# Substitutions in an antibody Fv modelled against acyl-CoA binding protein 3

Target, acyl-CoA binding protein 3, isoform A, from Cyclorrhapha: MVSFEEATELANKFTKKPTDAEFLEFYGLFKQATVGDVNIEKPGALALKDKAKYEAWSSNKGLSKEAAKEAYVKVYEKYAPKYA

Starting Fv: VH: QVQLVQSGAEVKKPGASVKVSCKASGYTFTDYLIHWVRQAPGQGLEWMGRILPKDGDTKYAPRLQDRVTMTRDTSTSTVYMELSSLRSEDTAVYYCARSGEVLDNGFYWGQGTTVTVSS VL: DVVMTQSPLSLPVTLGQPASISCKSSQSLVDFDGDTDLNWFQQRPGQSPRRLIYEGSNRDSGVPDRFSGSGSGTDFTLKISRVEAEDVGVYYCMQLLHYPGTFGQGTRLEIK

This is the structural model for those sequences.
């Protein structure tokens, strides 16, 4: 089992880009793991990119940083066969 | 390869409507945004709006919101842009373009469709 | 609406010389993660636009390395290190971070 730090490095080296949905699974857990609970207000703008990122992050609210790191590693292991 | 093929040129009278098609191939149609951008003769580019084919969600430029409708047909991988109550200033080349919503996955343009509105 | 202001609007350049195009936005193009949403497009005469640069500084696939993008926040620059005849056309900056999406007015590059 790779560490969280190793998983983030390996995910950046994927040979193909993931879909938006797959990326957002990584993204939401990464923000929860490194920052903790969402700490910005919901985007009030009509920018869809910021809204999707916000929703992915906020869906992990309440996970400890440790739990979010573990969950991130599991997402990496789920997608590594497809992209590594 | 990603390819966007648009319907042919149109000539319309003021007050009519036009519906331009954009057929996509070479990728998973439902996973990427389709934008519509127009360019009046000798002028710059104007963003008209976009649709996400997955659920048909749309955002339209406020200046055109009352007159533009974007739809899709997932069975034919085709997006449509309809502009109603045409005016002479709607004379332009209309482009469709594909982008990712969150990640950058390229930005690909159709060949353009000339719409001429004249009395 | 975010106003994208390009300068110059007309840019005559001698073959083999550098060219530089400015784009200034009326609002920051940095999202809440610190990522930039600034694109550069080239439109050759009679053709559809083609993206050159995304996210401020990344070259799109197949774009020659003589094209580079730089800048952050509200001030962006597209540079062509050595202009070639095929570079004739109009260059546009664009943002899709803020609704509605907006383009700059365009910069016409010509060989003098």
């Amino acid at each position: 089992m790779v560490s969280f730090e190793e998983a983030t490095e390996l995910a950046n080296k994927f040979t193909k880009k993931p879909t938006d949905a797959e990326f957002l699974e990584f993204y939401g857990l990464f923000k929860q793991a490194t920052v903790g609970d969402v700490n910005i207000e919901k985007p009030g703008a009509l920018a869809l990119k910021d809204k999707a990122k916000y929703e992915a992050w906020s869906s992990n609210k309440g996970l400890s940083k440790e739990a979010a790191k573990e969950a991130y590693v599991k997402v990496y292991e789920k997608y590594a066969p497809k992209y590594a | 390869q990603v390819q966007l093929v648009q319907s042919g040129a149109e000539v319309k009278k003021p007050g009519a409507s036009v519906k331009v098609s954009c057929k996509a191939s070479g990728y998973t149609f439902t996973d990427y945004l389709i934008h519509w951008v127009r360019q009046a003769p000798g002028q710059g580019l104007e963003w008209m709006g976009r649709i996400l084919p997955k659920d048909g969600d749309t955002k339209y430029a406020p200046r055109l919101q009352d007159r533009v409708t974007m739809t899709r047909d997932t069975s034919t991988s085709t997006v449509y842009m309809e502009l109603s109550s045409l005016r002479s200033e709607d004379t332009a080349v209309y482009y469709c373009a594909r982008s990712g919503e969150v990640l950058d996955n390229g930005f690909y343009w159709g060949q353009g469709t000339t719409v001429t509105v004249s009395s | 609406d975010v106003v994208m202001t390009q300068s110059p609007l007309s840019l005559p350049v001698t073959l083999g010389q550098p060219a530089s195009i400015s784009c200034k936005s009326s609002q920051s193009l940095v999202d809440f993660d610190g990522d930039t949403d600034l694109n550069w497009f080239q439109q050759r005469p009679g053709q559809s636009p083609r993206r050159l640069i995304y996210e401020g500084s990344n070259r799109d696939s197949g774009v020659p390395d003589r094209f580079s993008g730089s800048g952050s926040g509200t001030d962006f620059t597209l540079k062509i290190s050595r202009v070639e005849a095929e570079d004739v056309g109009v260059y546009y900056c664009m943002q899709l971070l803020h609704y509605p999406g907006t383009f700059g007015q365009g910069t016409r590059l010509e060989i003098k």

The site spans target residues K17 to K31 and I40 to W57. It mixes nonpolar groups (P18, F23, L24 and A45 to L48) with charged ones (D20, K31, K49, D50 and K53). Numbering runs sequentially along each chain, without an antibody scheme.

All structures and binding effects are computed from models of the complex, not measured. Each trial modifies the incumbent, the best design so far, and is compared with it.

## Trial 1: heavy-chain L103->F and light-chain D31->R

Heavy-chain L103, in CDR-H3, rests against target P18 and F23, while light-chain D31, in CDR-L1, forms a salt bridge with target K53 near D50. Predicted binding is much weaker, and the variant cannot be placed reliably. Added bulk, charge reversal or both could be responsible.

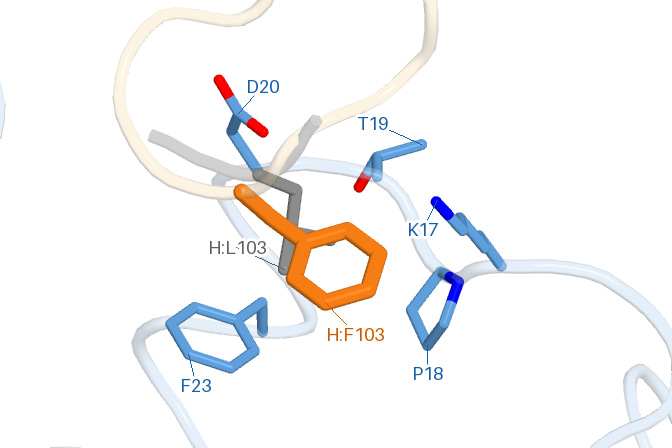
Heavy-chain L103->F near target P18, D20 and F23, with the old side chain gray, the new one orange and target residues blue. Throughout, dashed lines are the polar contacts of just the one model drawn; the text counts only contacts that most of the models share.

## Trial 2: light-chain D37->Y

Light-chain D37, in CDR-L1, forms a salt bridge with target K49. Predicted binding is stronger, and this variant becomes the incumbent. The tyrosine lies against K49, light-chain L97 gains contact with target D50, and heavy-chain K59 leaves target L48. Removing an acid near D50 may outweigh the lost salt bridge.

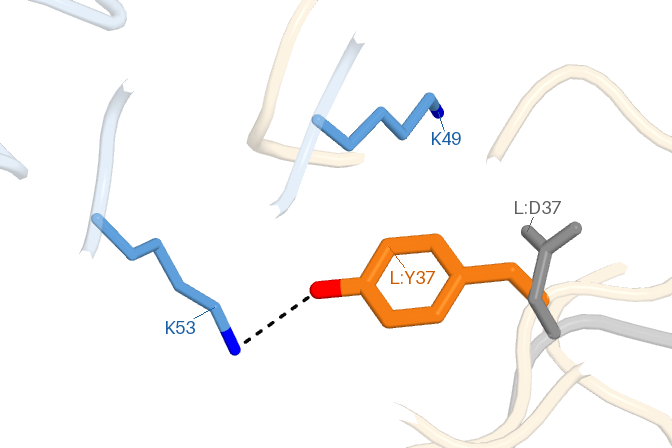
Light-chain D37->Y with target K49 and K53.

## Trial 3: light-chain D31->Q and L97->R

Light-chain D31 pairs with target K53, and both it and light-chain L97, in CDR-L3, touch target D50. Together the substitutions weaken predicted binding. The arginine gains a salt bridge to D50 and backbone hydrogen bonds to target L48 and K49, but the glutamine merely touches K53, which also loses its bridge to light-chain D33. Lost charge pairing at K53 may dominate, although neither substitution is tested alone.

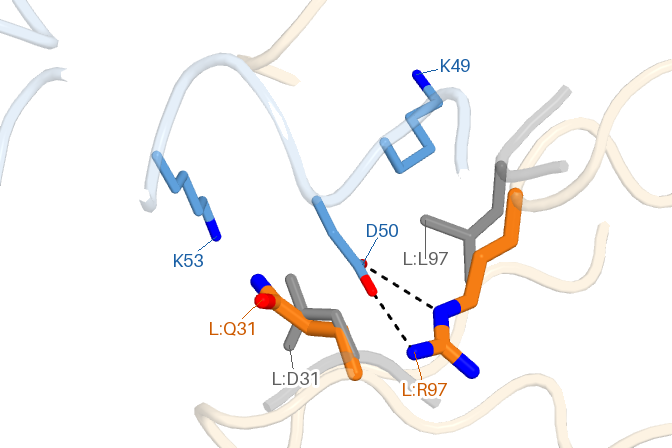
Light-chain D31->Q and L97->R with target K49, D50 and K53.

## Trial 4: heavy-chain L103->Y

Heavy-chain L103 contacts target P18 and F23 and makes a backbone hydrogen bond to target D20. With tyrosine, predicted binding is weaker. The hydrogen bond and F23 contact persist, but the ring meets target K17 and D20 instead of P18. Leucine probably fits this nonpolar patch more closely.

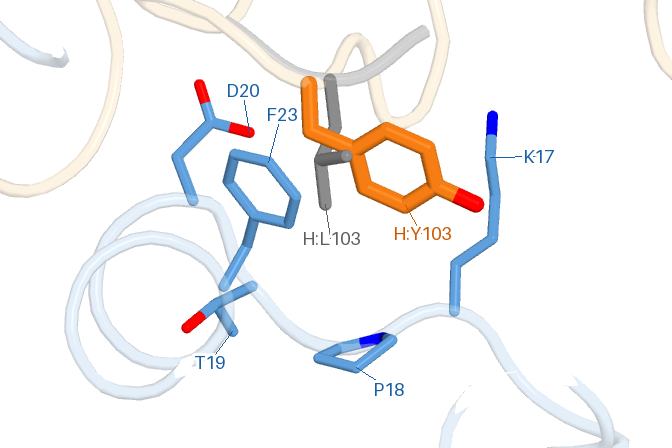
Heavy-chain L103->Y with target K17, P18, D20 and F23.

## Trial 5: heavy-chain E101->F

Heavy-chain E101, in CDR-H3, sits near the like charge of target D20. Predicted binding is essentially unchanged, so the incumbent stays. The phenylalanine reaches target L48 and K49 and makes a backbone hydrogen bond to D20, while light-chain L97 loses target D50. The cost of accommodating a ring may offset any relief from repulsion.

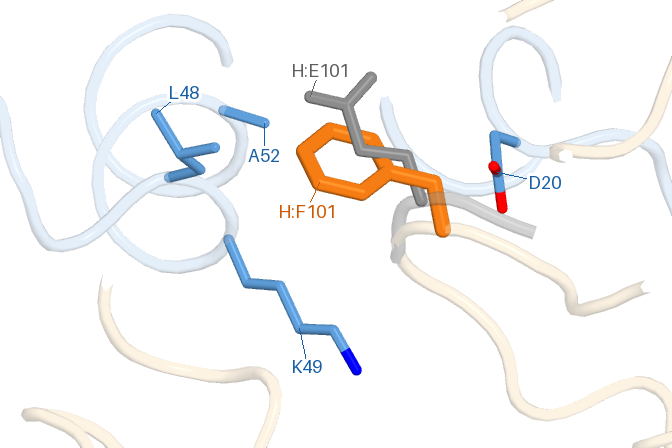
Heavy-chain E101->F with target D20, L48, K49 and A52.

## Trial 6: heavy-chain L103->N

Heavy-chain L103, lying against target P18 and F23, is exchanged for a polar residue of similar size. Predicted binding weakens. The asparagine hydrogen-bonds to the P18 backbone and touches target D20 and F23. As with tyrosine, nonpolar contact with P18 disappears, and a hydrogen bond appears to be a poor replacement.

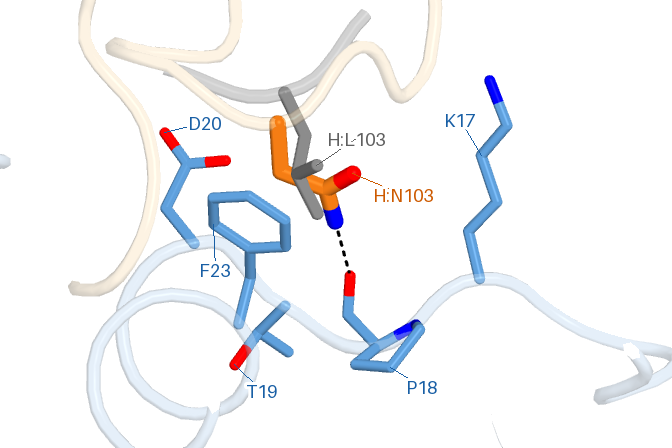
Heavy-chain L103->N with target P18, D20 and F23.

## Trial 7: light-chain D35->Y

Light-chain D35 is among the CDR-L1 acids paired with target K53. The substitution makes predicted binding much weaker, and no dependable arrangement of the complex emerges. Loss of the charge or crowding by the ring may disturb the cluster around K53.

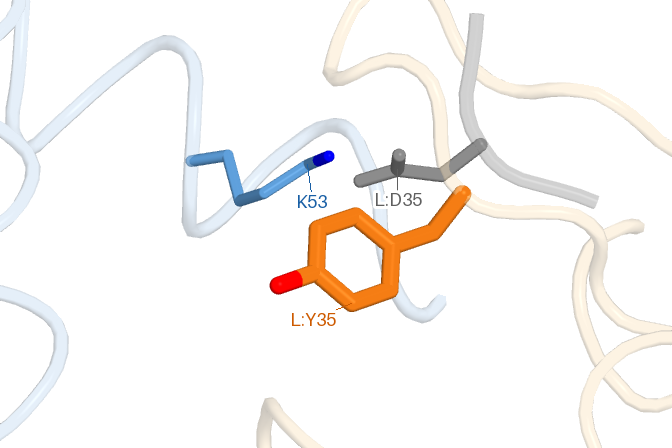
Light-chain D35->Y beside target K53, with the variant laid onto the earlier design's pose.

## Trial 8: heavy-chain G100->W and light-chain L96->W

Neither heavy-chain G100, in CDR-H3, nor light-chain L96, in CDR-L3, contacts the target consistently. Predicted binding is far weaker with the two tryptophans, and the binding geometry is uncertain. Either ring could distort the loops, but their effects cannot be separated.

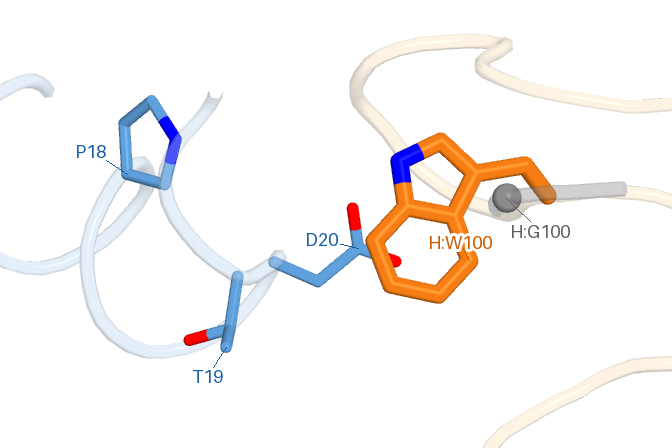
Heavy-chain G100->W with target P18, T19 and D20.

## Trial 9: heavy-chain E101->G and light-chain Y99->E

Heavy-chain E101 lies near target D20, and light-chain Y99, in CDR-L3, leans on target L46. Predicted binding strengthens, and both substitutions are carried forward. The glycine only grazes D20, while the new glutamate keeps the L46 contact and hydrogen-bonds to its backbone. Light-chain Y37 also gains a hydrogen bond to target D50. Reduced repulsion and the new bonds may both help, so neither substitution takes sole credit.

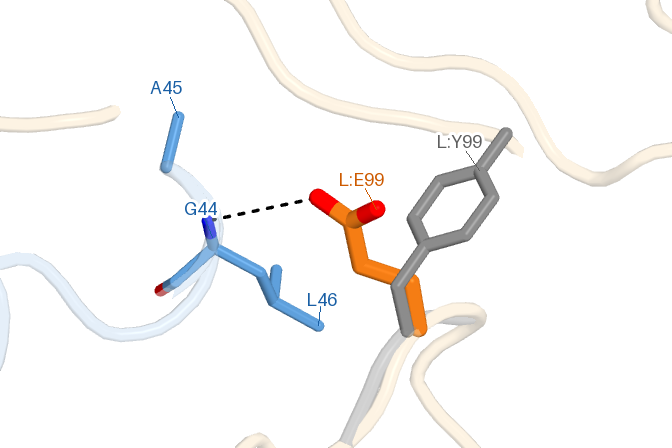
Light-chain Y99->E with target G44, A45 and L46, with the old binder laid onto the new pose.

## Trial 10: heavy-chain V102->W

Heavy-chain V102, in CDR-H3, nestles among target D20, F23 and L24. Tryptophan gives much weaker predicted binding, with no trustworthy placement of the Fv. The space against this helix is probably too small for an indole ring.

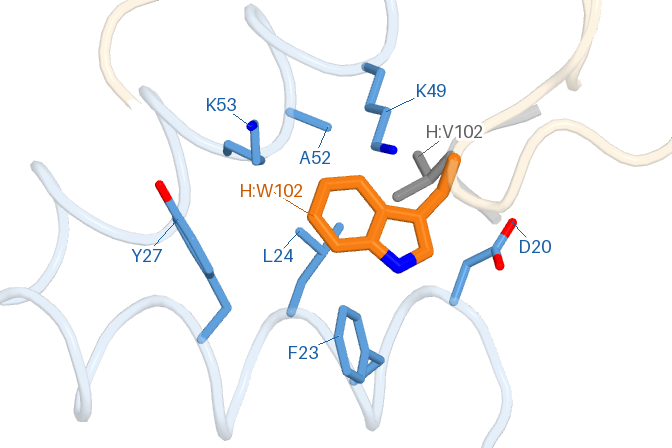
Heavy-chain V102->W with target D20, F23, L24 and neighboring residues.

## Trial 11: light-chain Y37->R

Light-chain Y37 touches target K49 and D50 and hydrogen-bonds to the latter. Predicted binding is stronger, and arginine enters the incumbent. It forms a salt bridge with D50 despite the nearby positive charge of K49. Heavy-chain L33, R50 and L52 gain contacts with target A47, A45 and L48, respectively, while light-chain D31 loses its bridge to target K53 and heavy-chain L103 its hydrogen bond to target D20. The progression from acidic to neutral to basic suggests that complementing D50 matters more here than complementing K49.

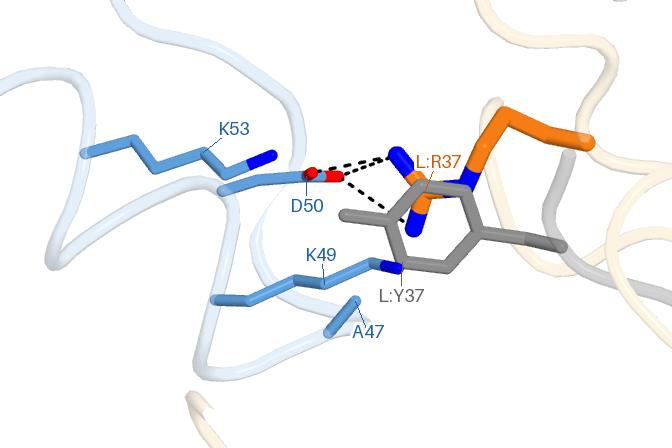
Light-chain Y37->R with target A47, K49, D50 and K53.

## Trial 12: light-chain G101->V

Light-chain G101, in CDR-L3, makes only marginal contact with target L46. Predicted binding becomes much weaker. Valine presses against L46, but heavy-chain W47 loses that residue, and heavy-chain L33 and R50 lose target A47 and A45. The added side chain seems to occupy room that the target loop needs.

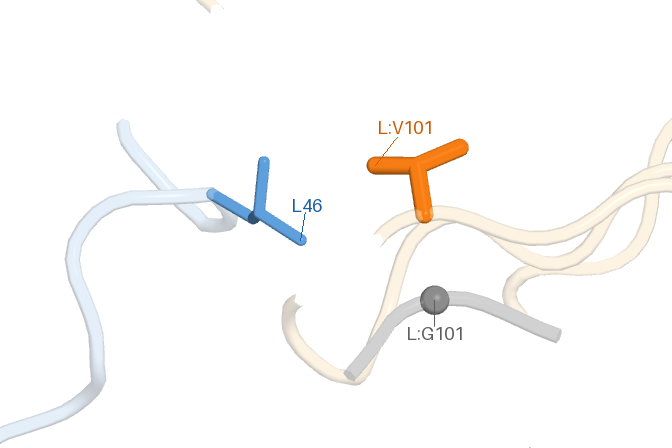
Light-chain G101->V with target L46.

## Trial 13: heavy-chain G101->Y

In the incumbent, heavy-chain G101 brushes target L48 and K49. Tyrosine leaves predicted binding far weaker. It contacts target D20, L48 and A52, and the Fv shifts: heavy-chain D31 and Y32 meet target T19, while heavy-chain L33 and W47 release target L46. A ring, tolerated without benefit in trial 5, appears in this background to pull the Fv off the target loop.

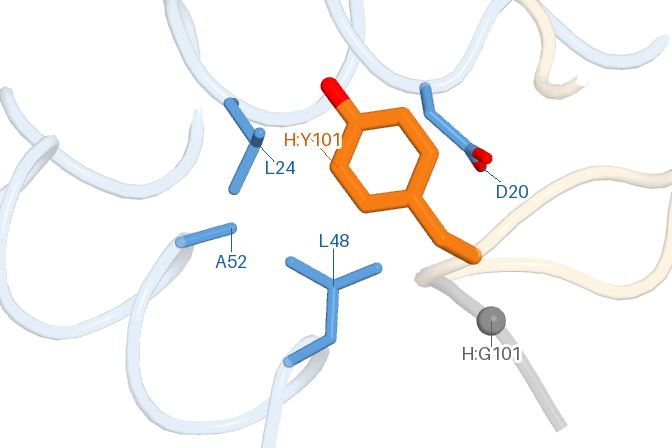
Heavy-chain G101->Y with target D20, L24, L48 and A52.

## Trial 14: heavy-chain G100->I

Heavy-chain G100 now lies just within reach of target L48. Predicted binding is weaker with isoleucine, although it gains contact with target K49. The contacts do not explain this result; the loop may need glycine's flexibility or small size.

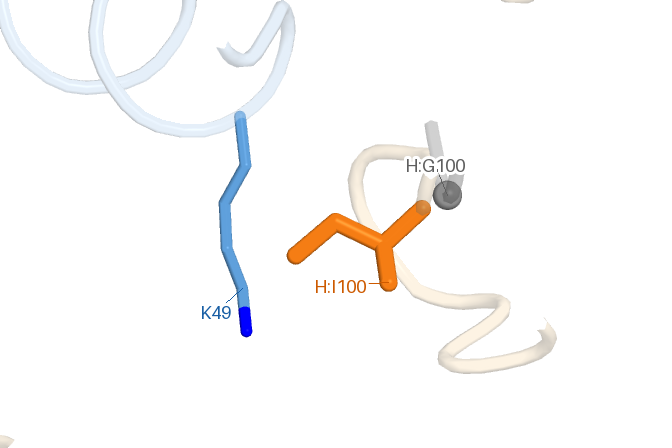
Heavy-chain G100->I with target K49.

## Trial 15: heavy-chain Y32->D

Heavy-chain Y32, in CDR-H1, makes glancing contact with target L48. Much weaker predicted binding follows, without a well-defined complex. So small a contact hardly accounts for the loss, and the ring may instead support the antibody's own loops.

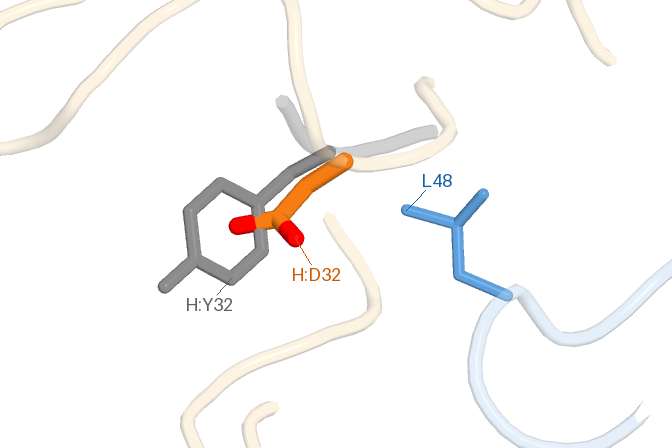
Heavy-chain Y32->D beside target L48, with the variant laid onto the earlier design's pose.

## Trial 16: heavy-chain L33->F and light-chain E99->D

Heavy-chain L33, in CDR-H1, covers target L46 to L48. Light-chain E99 touches target G44 and L46 and hydrogen-bonds to the target A45 backbone. Predicted binding is about the same, and neither substitution is kept. Phenylalanine adds contact with A45, whereas the shorter aspartate retains only L46. The changes may each be neutral or may cancel.

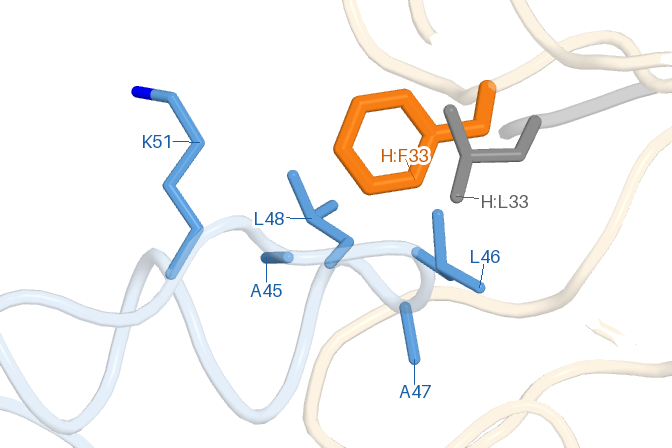
Heavy-chain L33->F with target A45 to L48 and K51.

## Trial 17: heavy-chain Y32->E

Heavy-chain Y32, at the fringe of target L48, is replaced by the longer acid. Predicted binding is far weaker, and the Fv has no reliable placement. The similar results with both acids suggest that the ring is needed or that negative charge is poorly tolerated here.

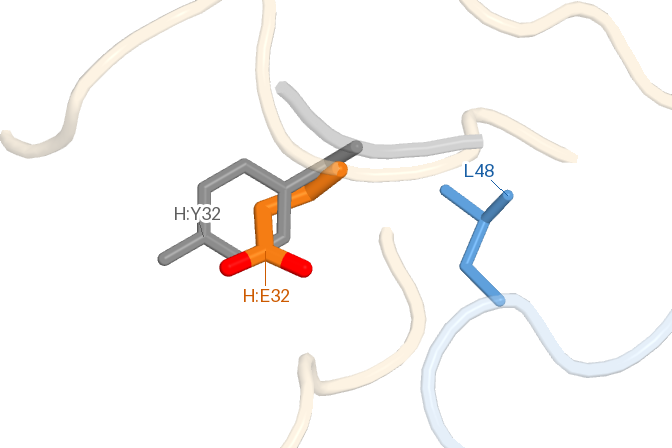
Heavy-chain Y32->E with target L48.

## Heavy-chain E101->G with light-chain D37->R and Y99->E

The best design is the incumbent from trial 11. It carries these three substitutions, and its predicted binding is much stronger than that of the starting Fv, with a confidently modelled interface.

Final Fv: VH: QVQLVQSGAEVKKPGASVKVSCKASGYTFTDYLIHWVRQAPGQGLEWMGRILPKDGDTKYAPRLQDRVTMTRDTSTSTVYMELSSLRSEDTAVYYCARSGGVLDNGFYWGQGTTVTVSS VL: DVVMTQSPLSLPVTLGQPASISCKSSQSLVDFDGDTRLNWFQQRPGQSPRRLIYEGSNRDSGVPDRFSGSGSGTDFTLKISRVEAEDVGVYYCMQLLHEPGTFGQGTRLEIK

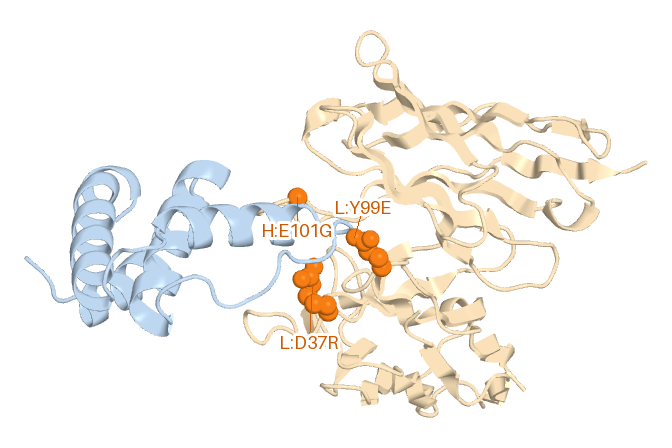
The final complex, with the target pale blue, the Fv pale orange and side chains that differ from the start as orange spheres.

The predictions favor a binder that cradles target G44 to L48. Heavy-chain L33, W47 and L52 and light-chain L96 supply nonpolar surfaces, while heavy-chain R50 and light-chain E99 hydrogen-bond to the target A45 backbone. The patch at target P18, F23 and L24 suits modest aliphatic side chains, namely heavy-chain V102 and L103.

On the charged face, the models favor arginine at light-chain position 37, opposite target D50. Acids meet the lysines: light-chain D33 pairs with target K31 and K53, and light-chain E55 with target K49. Light-chain F32 adds aromatic contact with target I40, P43 and K53. Light-chain D35 is also worth retaining, although its initial salt bridge is not evident in the final model.

The predictions disfavor acids in place of heavy-chain Y32, large rings at heavy-chain positions 102 and 103, and asparagine at the latter. They also favor keeping glycine at heavy-chain positions 100 and 101 and light-chain position 101, where larger side chains can add contacts yet weaken predicted binding.